# Side-chain replacements in a nanobody designed against an actinomycete dimethyladenosine transferase

The target is a protein from Actinomycetota annotated as a dimethyladenosine transferase; the sequence shown may be one domain of it. The site spans several β-strands, their adjoining loops and a short stretch of helix.

Target sequence: MPASQYLQSRRRIVAAGPHEIFELLSDPAMHPVIDGSGTVRASRGAAEKLVLGSTFGMDMRLGVPYRITNRVVEFEQDKLIAWRHFNGHRWRYELEPVAGGTLVTETWDASRLRYKWVLRPLGFTRSTGPNMERTLERLAAHFAPEPR

Starting binder, a 125-residue nanobody (VHH): DVQLVESGGGLVQPGGSLRLSCAASGRTDSIYTMGWFRQAPGKAREFVVAIDRDGDTIDAVSLEGRFTISRDNAKNTVYLQINSLRPEDTAVYYCASRGPATIRLILRPGGYDYWGQGTLVTVSS

Modelled complex:
């Protein structure tokens, strides 16, 4: 499958089991903690564990504060979770057990959007990869053993 | 060549609720995002809430979730449900539309191509 600027993935082995990582990803309160973009500020309301069809509000800042509502659209316990962001693109996490922990694949998927080319002039396609790398780094750090 | 017509404004008591409607006509196939803005006397027009064609929403944090947008694509109509009304919500409420855009444009009045005439909401003290 051709890699395109509208379908980007980054991978990292995280030193934890798939269940532990999935529970973190299913908790909206933890999304600001691992966010590599710097735009995600807080979740709103009492966080319930995400399941297919769950919606969750996320407070954001891009010059000014605003709130988006995300919806879980792909879900397989301990293996896969994805939610729709405003404008219809998806953030997907896939978890595969491997030696040393879990291979976590984070995917930004705008490939199915009718008007995906609109995202290009505003730098989304260039900034997404580095932001995903930072998110995976923070995720891995969360589960890393404390240094001695 | 899109026309937007708001309705449903009026006088309400504090703590009350109101539902505004915005019906779109003309080249409605060009519409991807519809939003609500408001303008109080002597103030700049400010963002309230927006919805895209697929039902994804964005709203102003300062409004504390009291403003809910919904969309009926078959009728080319969006609705604004306003709950727990306060005197500071008194304003002319405007509906606006545009094609696909990033959040930066959706949050600003200048990011929209078509506007309704506005509907006045007055919250008595």
């Amino acid at each position: 499958m051709p890699a395109s600027q509208y379908l980007q993935s980054r991978r990292r082995i995280v030193a934890a089991g798939p269940h532990e990582i999935f529970e973190l990803l299913s908790d909206p309160a933890m999304h600001p903690v691992i966010d590599g973009s710097g735009t995600v500020r807080a979740s709103r309301g009492a966080a319930e564990k995400l399941v297919l069809g769950s919606t969750f509000g996320m407070d954001m800042r891009l010059g000014v504060p605003y709130r988006i509502t995300n919806r879980v659209v792909e879900f397989e316990q301990d293996k896969l979770i994805a939610w729709r962001h405003f404008n219809g693109h998806r953030w997907r996490y896939e978890l595969e057990p491997v030696a040393g922990g879990t291979l976590v694949t984070e995917t930004w998927d705008a490939s199915r959007l009718r008007y995906k080319w609109v995202l290009r002039p505003l730098g989304f396609t260039r900034s997404t990869g580095p932001n995903m790398e930072r998110t995976l780094e923070r995720l891995a750090a969360h589960f890393a053993p404390e240094p001695r | 060549d899109v026309q937007l017509v708001e309705s449903g404004g009026g006088l309400v008591q504090p703590g009350g609720s109101l539902r505004l409607s915005c019906a779109a006509s003309g080249r409605t196939d060009s519409i991807y995002t519809m939003g609500w803005f408001r303008q109080a006397p002597g103030k700049a027009r400010e963002f309230v809430v927006a919805i895209d064609r697929d039902g994804d929403t964005i709203d102003a944090v300062s409004l504390e979730g009291r403003f809910t947008i919904s969309r009926d694509n078959a009728k080319n109509t969006v609705y604004l449900q306003i709950n727990s009304l306060r005197p500071e919500d008194t304003a002319v409420y405007y509906c606006a539309s545009r094609g696909p855009a990033t959040i930066r444009l959706i949050l600003r009045p200048g990011g929209y191509d078509y506007w309704g005439q506005g509907t006045l909401v007055t919250v008595s003290s």

Numbering is sequential along each chain and follows no antibody scheme. All structures and outcomes here are computed, not measured, and real binding may differ. Each trial modifies the parent sequence, meaning the best design up to that point, and is compared with it. All replacements are in the binder's complementarity-determining regions (CDRs).

## Trial 1: Y32K

With Y32K in place, the target is predicted to be engaged less well than by the parent sequence. Binder Tyr32, in CDR1, rests against target Tyr115, whereas the lysine variant yields no reliable bound structure. A flexible, charged chain is probably a poor substitute for a ring at this aromatic contact. Tyr32 is retained.

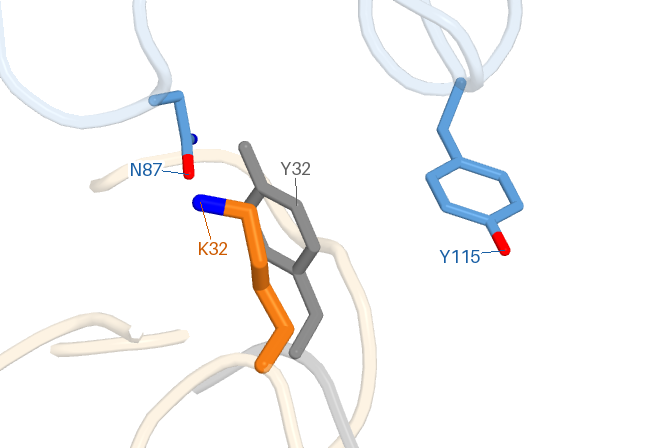
Y32K is shown with target Asn87 and Tyr115, with the old side chain in gray, the new one in orange and target residues in blue. Here and below, any dashes link polar atoms that lie close in one sampled model; the text goes by what most predictions agree on, which may be fewer bonds.

## Trial 2: I103R

Should I103R be made, recognition of the target is expected to deteriorate sharply. Binder Ile103, in CDR3, lies against target Tyr66 and Phe86. With arginine, the binder cannot be placed with confidence. The likely cost is that of forcing a long, charged group onto a nonpolar surface, and isoleucine stays.

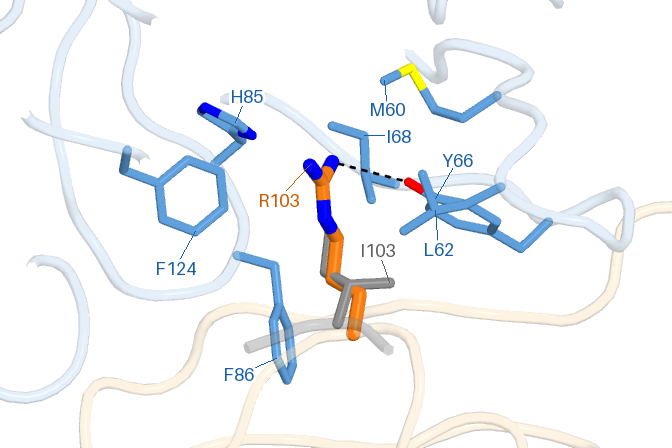
I103R is shown with target residues including Leu62, Tyr66, Ile68 and Phe86.

## Trial 3: R53Y+R104L+I106V

For R53Y+R104L+I106V, the model expects binding to rise. In CDR2, binder Arg53 sits near the like charge of target Arg114; tyrosine removes that pairing without forming a stable contact of its own. In CDR3, Arg104 only grazes target Leu62, while its leucine replacement settles against target Leu122. Val106 keeps the contact that Ile106 makes with target Phe86.

Reduced repulsion and added hydrophobic packing are both plausible contributors, but no replacement can be credited individually. All three enter the parent sequence.

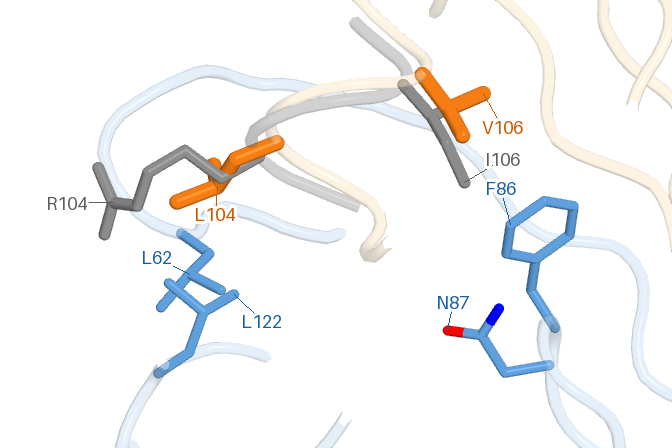
R104L and I106V are shown with target Leu62, Phe86, Asn87 and Leu122.

## Trial 4: I58V

Given I58V, the variant is expected to surpass the parent sequence in binding the target. Valine at this CDR2 position touches the same target residues as isoleucine: Tyr66, Ile68 and Phe86. Elsewhere, binder Leu104 gains contact with target Leu62, and binder Asp52 loses its hydrogen bond to the backbone of target Asn87. One less carbon may let the binder seat more comfortably, although the contacts do not establish this. I58V is carried forward.

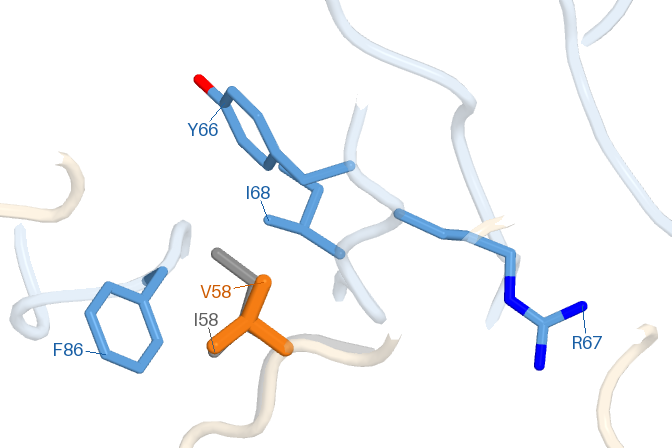
I58V is shown with target Tyr66, Arg67, Ile68 and Phe86.

## Trial 5: L107H

Here L107H is examined. Predicted binding to the target is greatly diminished by it. Binder Leu107, in CDR3, leans on target Tyr66; histidine gives up that contact and merely brushes target Val64. The more polar, rigid imidazole apparently cannot reproduce leucine's fit against the ring. The parent sequence is unchanged.

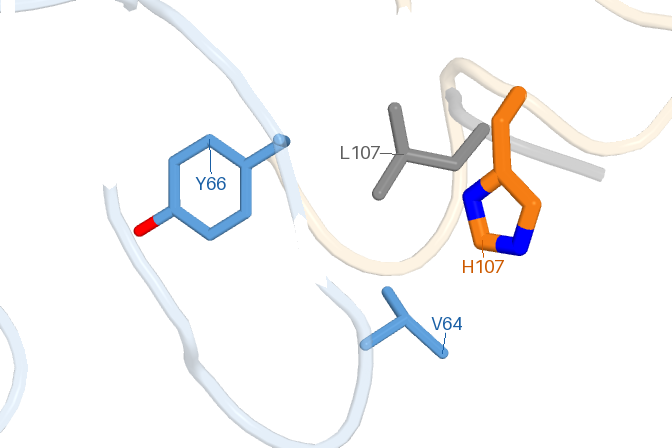
L107H is shown with target Val64 and Tyr66.

## Trial 6: Y32L+D54W+T102L

Under Y32L+D54W+T102L, the computed affinity of this binder moves downward. Binder residue 32 trades target Tyr115 for Val118. In CDR2, Asp54 has only a marginal contact with target Arg84 in the parent sequence, whereas Trp54 makes a backbone hydrogen bond with it and lies against target Asn87, Gly88 and Leu113. In CDR3, Thr102 touches target Val118 and Leu122, but Leu102 keeps only the latter.

Binder Asp52 regains its bond to target Asn87, binder Asp56 and Pro100 add contacts, and binder Leu104 loses target Leu122. New contacts evidently do not guarantee a gain. The decline cannot be assigned to one replacement, and none is kept.

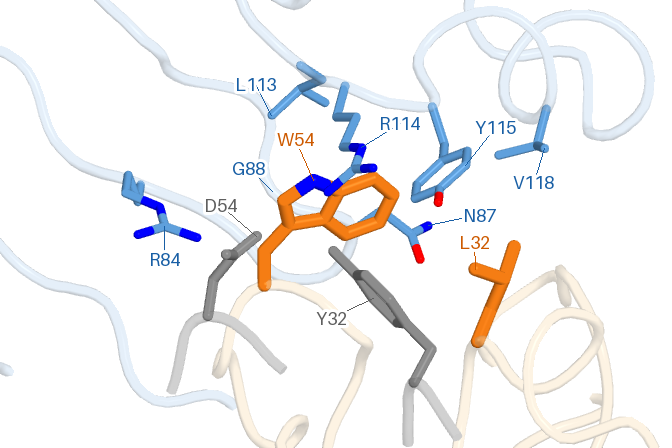
D54W and Y32L are shown with target residues including Arg84, Asn87, Leu113, Tyr115 and Val118.

## Trial 7: L104F

With L104F in place, the modelled variant engages the target less well than the parent sequence does. Binder Leu104 touches both target Leu62 and Leu122, but phenylalanine retains only Leu122. Both side chains are hydrophobic, so shape is the probable difference, with branched leucine fitting this pair better than a flat ring. Leucine remains.

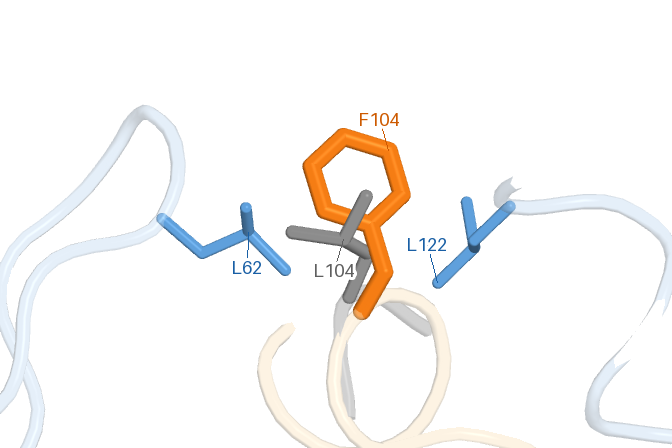
L104F is shown with target Leu62 and Leu122.

## Trial 8: I103N

Should I103N be made, predicted recognition of the target deteriorates severely. Asparagine replaces the binder isoleucine that contacts target Tyr66 and Phe86, and no dependable complex emerges. Because this small, neutral amide fares poorly just as arginine does, the shared cause is probably loss of nonpolar packing, beyond any effect of charge or length. Ile103 is kept.

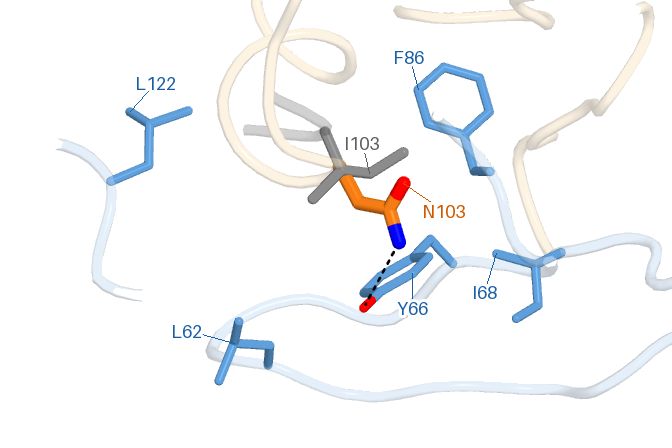
I103N is shown with target residues including Tyr66, Ile68 and Phe86.

## Trial 9: Y32L+D52S+T57H

For Y32L+D52S+T57H, the model expects binding to fall. Binder Leu32 this time preserves the contact with target Tyr115. In CDR2, Ser52 rests on target Phe86, which Asp52 scarcely reaches in the parent sequence. His57 keeps the main-chain hydrogen bond of Thr57 to target Thr69, adding packing and another hydrogen bond there. Binder Pro100 and Thr102 also reach target Val118 and Phe124, respectively.

These contacts do not explain the decline. Y32L is shared with trial 6, which makes it a suspect, but it is not tested alone. The set is discarded.

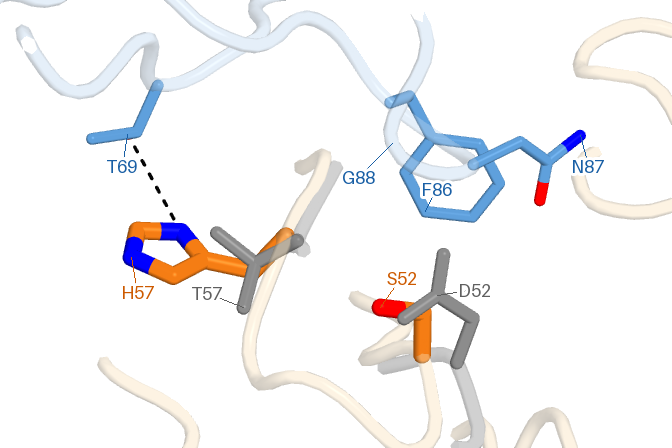
T57H and D52S are shown with target Thr69, Phe86, Asn87 and Gly88.

## Trial 10: T57S

Given T57S, the variant is expected to roughly equal the parent sequence in binding the target. Serine preserves the hydrogen bond between the binder's main chain and that of target Thr69. This bond needs no particular side-chain atom, which may explain why threonine's methyl group is dispensable. With no clear gain, Thr57 stays.

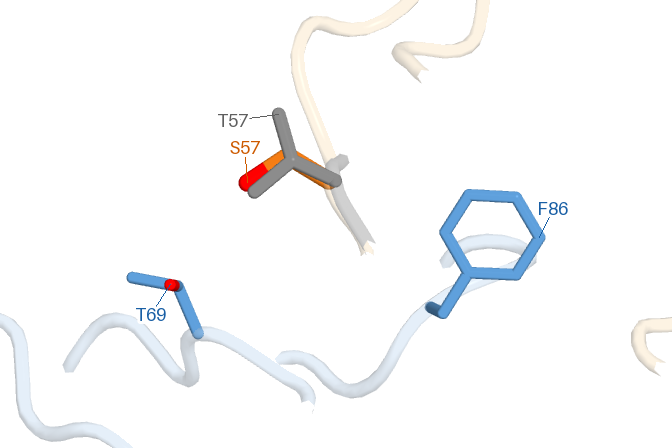
T57S is shown with target Thr69 and Phe86.

## Trial 11: D59E

Here D59E is examined. Binding to the target is predicted to be diminished by it. Binder Asp59, in CDR2, engages target Arg67 through a main-chain hydrogen bond, packing and a salt bridge. Glutamate keeps all of these, and binder Thr102 gains target Phe124, so the contacts leave the result unexplained. The longer, more flexible acid may form the same ion pair less favorably. Aspartate is retained.

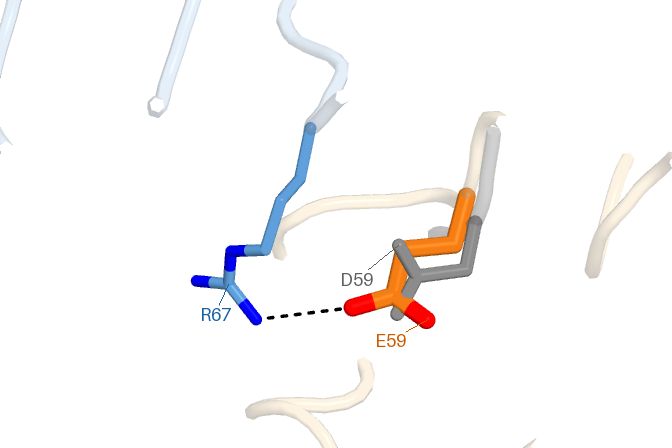
D59E is shown with target Arg67.

## Trial 12: D59Y

Under D59Y, the predicted affinity of this binder moves steeply downward. Tyrosine keeps the main-chain bond to target Arg67 but loses both the salt bridge and the packing. Binder framework residue Val61 also loses contact with Arg67, while binder Thr102 again reaches target Phe124. The larger penalty than with glutamate suggests that negative charge matters here, along with compact size. The replacement is rejected.

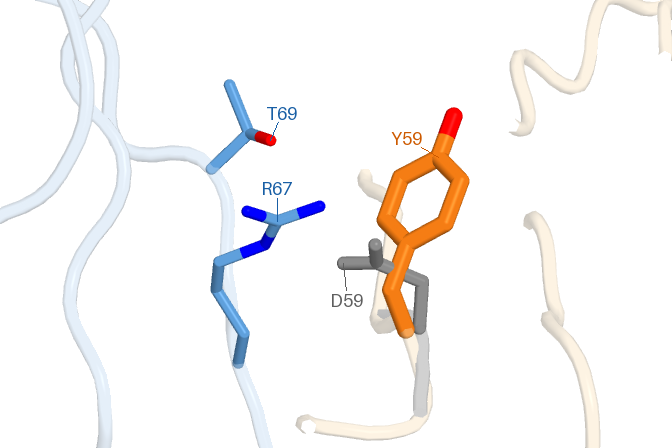
D59Y is shown with target Arg67 and Thr69.

## Trial 13: D54I

With D54I in place, the target is predicted to be engaged about as well as by the parent sequence. Binder Ile54 lies against target Arg84, which the aspartate only skims. Binder Tyr32 and Asp52 gain hydrogen bonds to target Asn87, and binder Tyr53 reaches target Tyr115. Meanwhile, binder Asp56 loses its bond to the backbone of target Gly88, and binder Thr102 loses target Val118. These shifts may offset one another, and the charge at position 54 seems inessential. Asp54 remains.

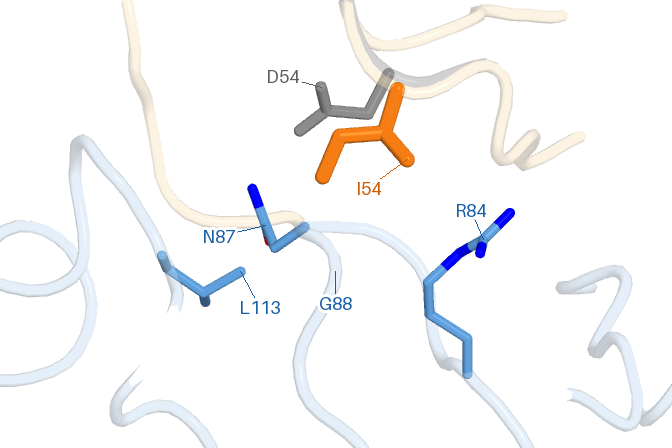
D54I is shown with target Arg84, Asn87, Gly88 and Leu113.

## Trial 14: V58W

Should V58W be made, recognition of the target is expected to deteriorate markedly. Binder Val58 nestles against target Tyr66, Ile68 and Phe86, whereas tryptophan gives no credible bound arrangement. Together with the preference for valine over isoleucine, this suggests a confined hydrophobic space that an indole overfills. Valine is kept.

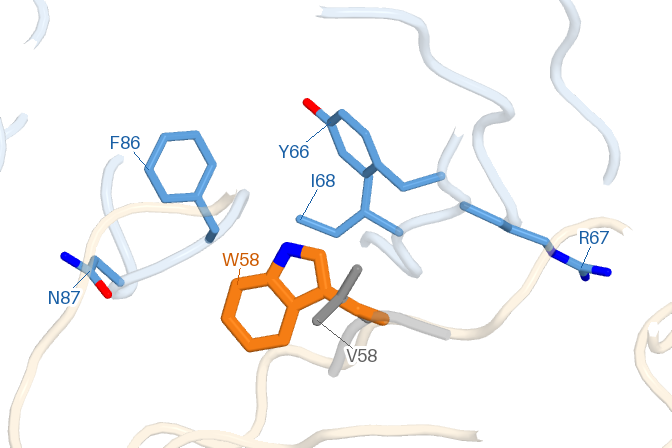
V58W is shown with target residues including Tyr66, Ile68 and Phe86.

## Trial 15: L107R

For L107R, the model expects binding to fall substantially. Arginine replaces the binder leucine that rests on target Tyr66, and the position of the binder becomes uncertain. Arginine can stack on aromatic rings, but this result and that for histidine both point to a preference for nonpolar contact here. Leu107 stays.

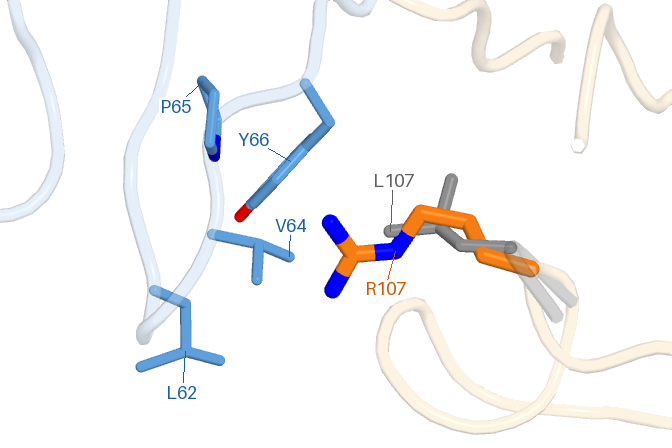
L107R is shown with target Leu62, Val64, Pro65 and Tyr66.

## Trial 16: P100G

Given P100G, the variant is expected to fall far short of the parent sequence in binding the target. Binder Pro100, in CDR3, sits against target Tyr115, which glycine hardly contacts. Binder Asp52 recovers its bond to the backbone of target Asn87, evidently without compensating. Glycine removes a nonpolar ring and frees the backbone, so both lost packing and a looser CDR3 may contribute. Proline is retained.

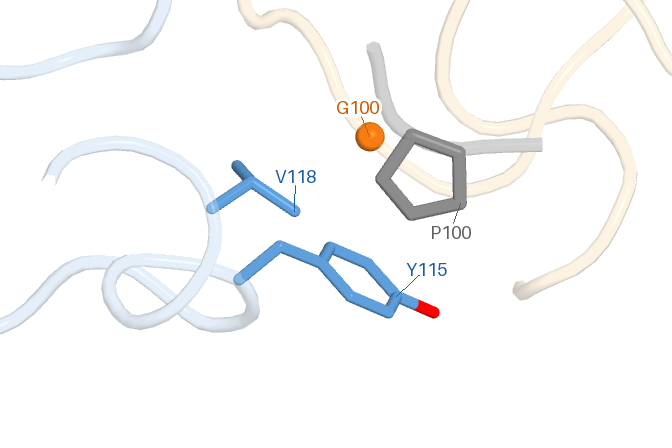
P100G is shown with target Tyr115 and Val118.

## Trial 17: T102F

Here T102F is examined. Modelled binding to the target is enhanced by it. Binder Thr102 touches target Val118 and Leu122; phenylalanine keeps Val118, leaves Leu122 and reaches Leu62 and Pro121. Neighboring binder Leu104 exchanges target Leu122 for Tyr66. The broad ring probably covers this nonpolar patch better than a small, partly polar threonine. Leucine, tried here only in combination, does not make those new contacts. T102F is adopted.

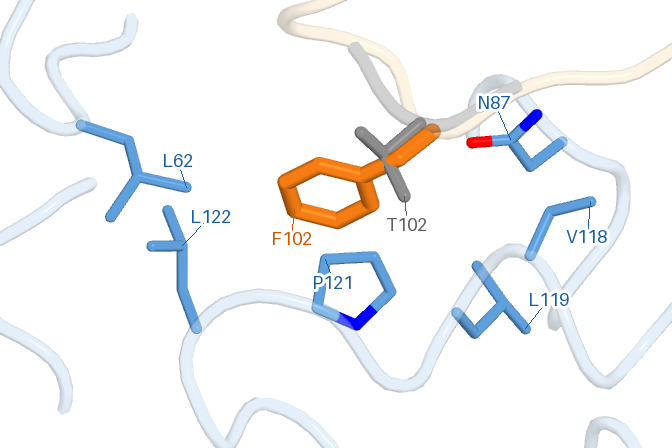
T102F is shown with target residues including Leu62, Val118, Pro121 and Leu122.

## Final design and preferences of the target

The best design overall carries R53Y+I58V+T102F+R104L+I106V. It is predicted to bind far better than the starting design, although confidence in its interface is only moderate.

Final sequence: DVQLVESGGGLVQPGGSLRLSCAASGRTDSIYTMGWFRQAPGKAREFVVAIDYDGDTVDAVSLEGRFTISRDNAKNTVYLQINSLRPEDTAVYYCASRGPAFILLVLRPGGYDYWGQGTLVTVSS

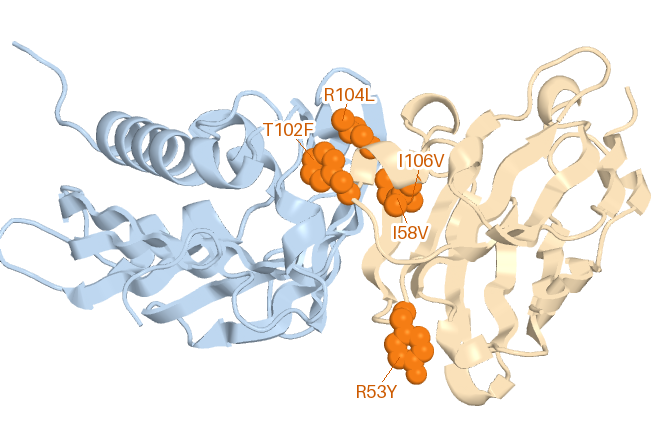
The whole final complex is shown with the target in pale blue, the binder in pale orange and the side chains that differ from the start as orange spheres.

The predictions favor closely fitted hydrophobic side chains around target Tyr66 and Phe86: a small valine at binder position 58, isoleucine at 103 and leucine at 107, with valine acceptable at 106. Toward target Leu62, they favor phenylalanine at binder position 102 and leucine at 104. Binder Tyr32 and Pro100 are best kept against target Tyr115.

Along the target's strands, the predictions favor a short acid at binder position 59, facing Arg67, and the main-chain bonds to Arg67 and Thr69 persist throughout the replacements at 57 and 59. Binder Asp54 and Asp56 both pair with target Arg84 in the final complex, though position 54 tolerates isoleucine and position 57 tolerates serine. Removing the positive charge at binder position 53, near target Arg114, may also help, but is not tested alone.

The changes to avoid, on these predictions, are polar or charged residues at binder positions 103 and 107, lysine at 32, bulk at 58, phenylalanine at 104, glycine at 100, and a longer or uncharged side chain at 59.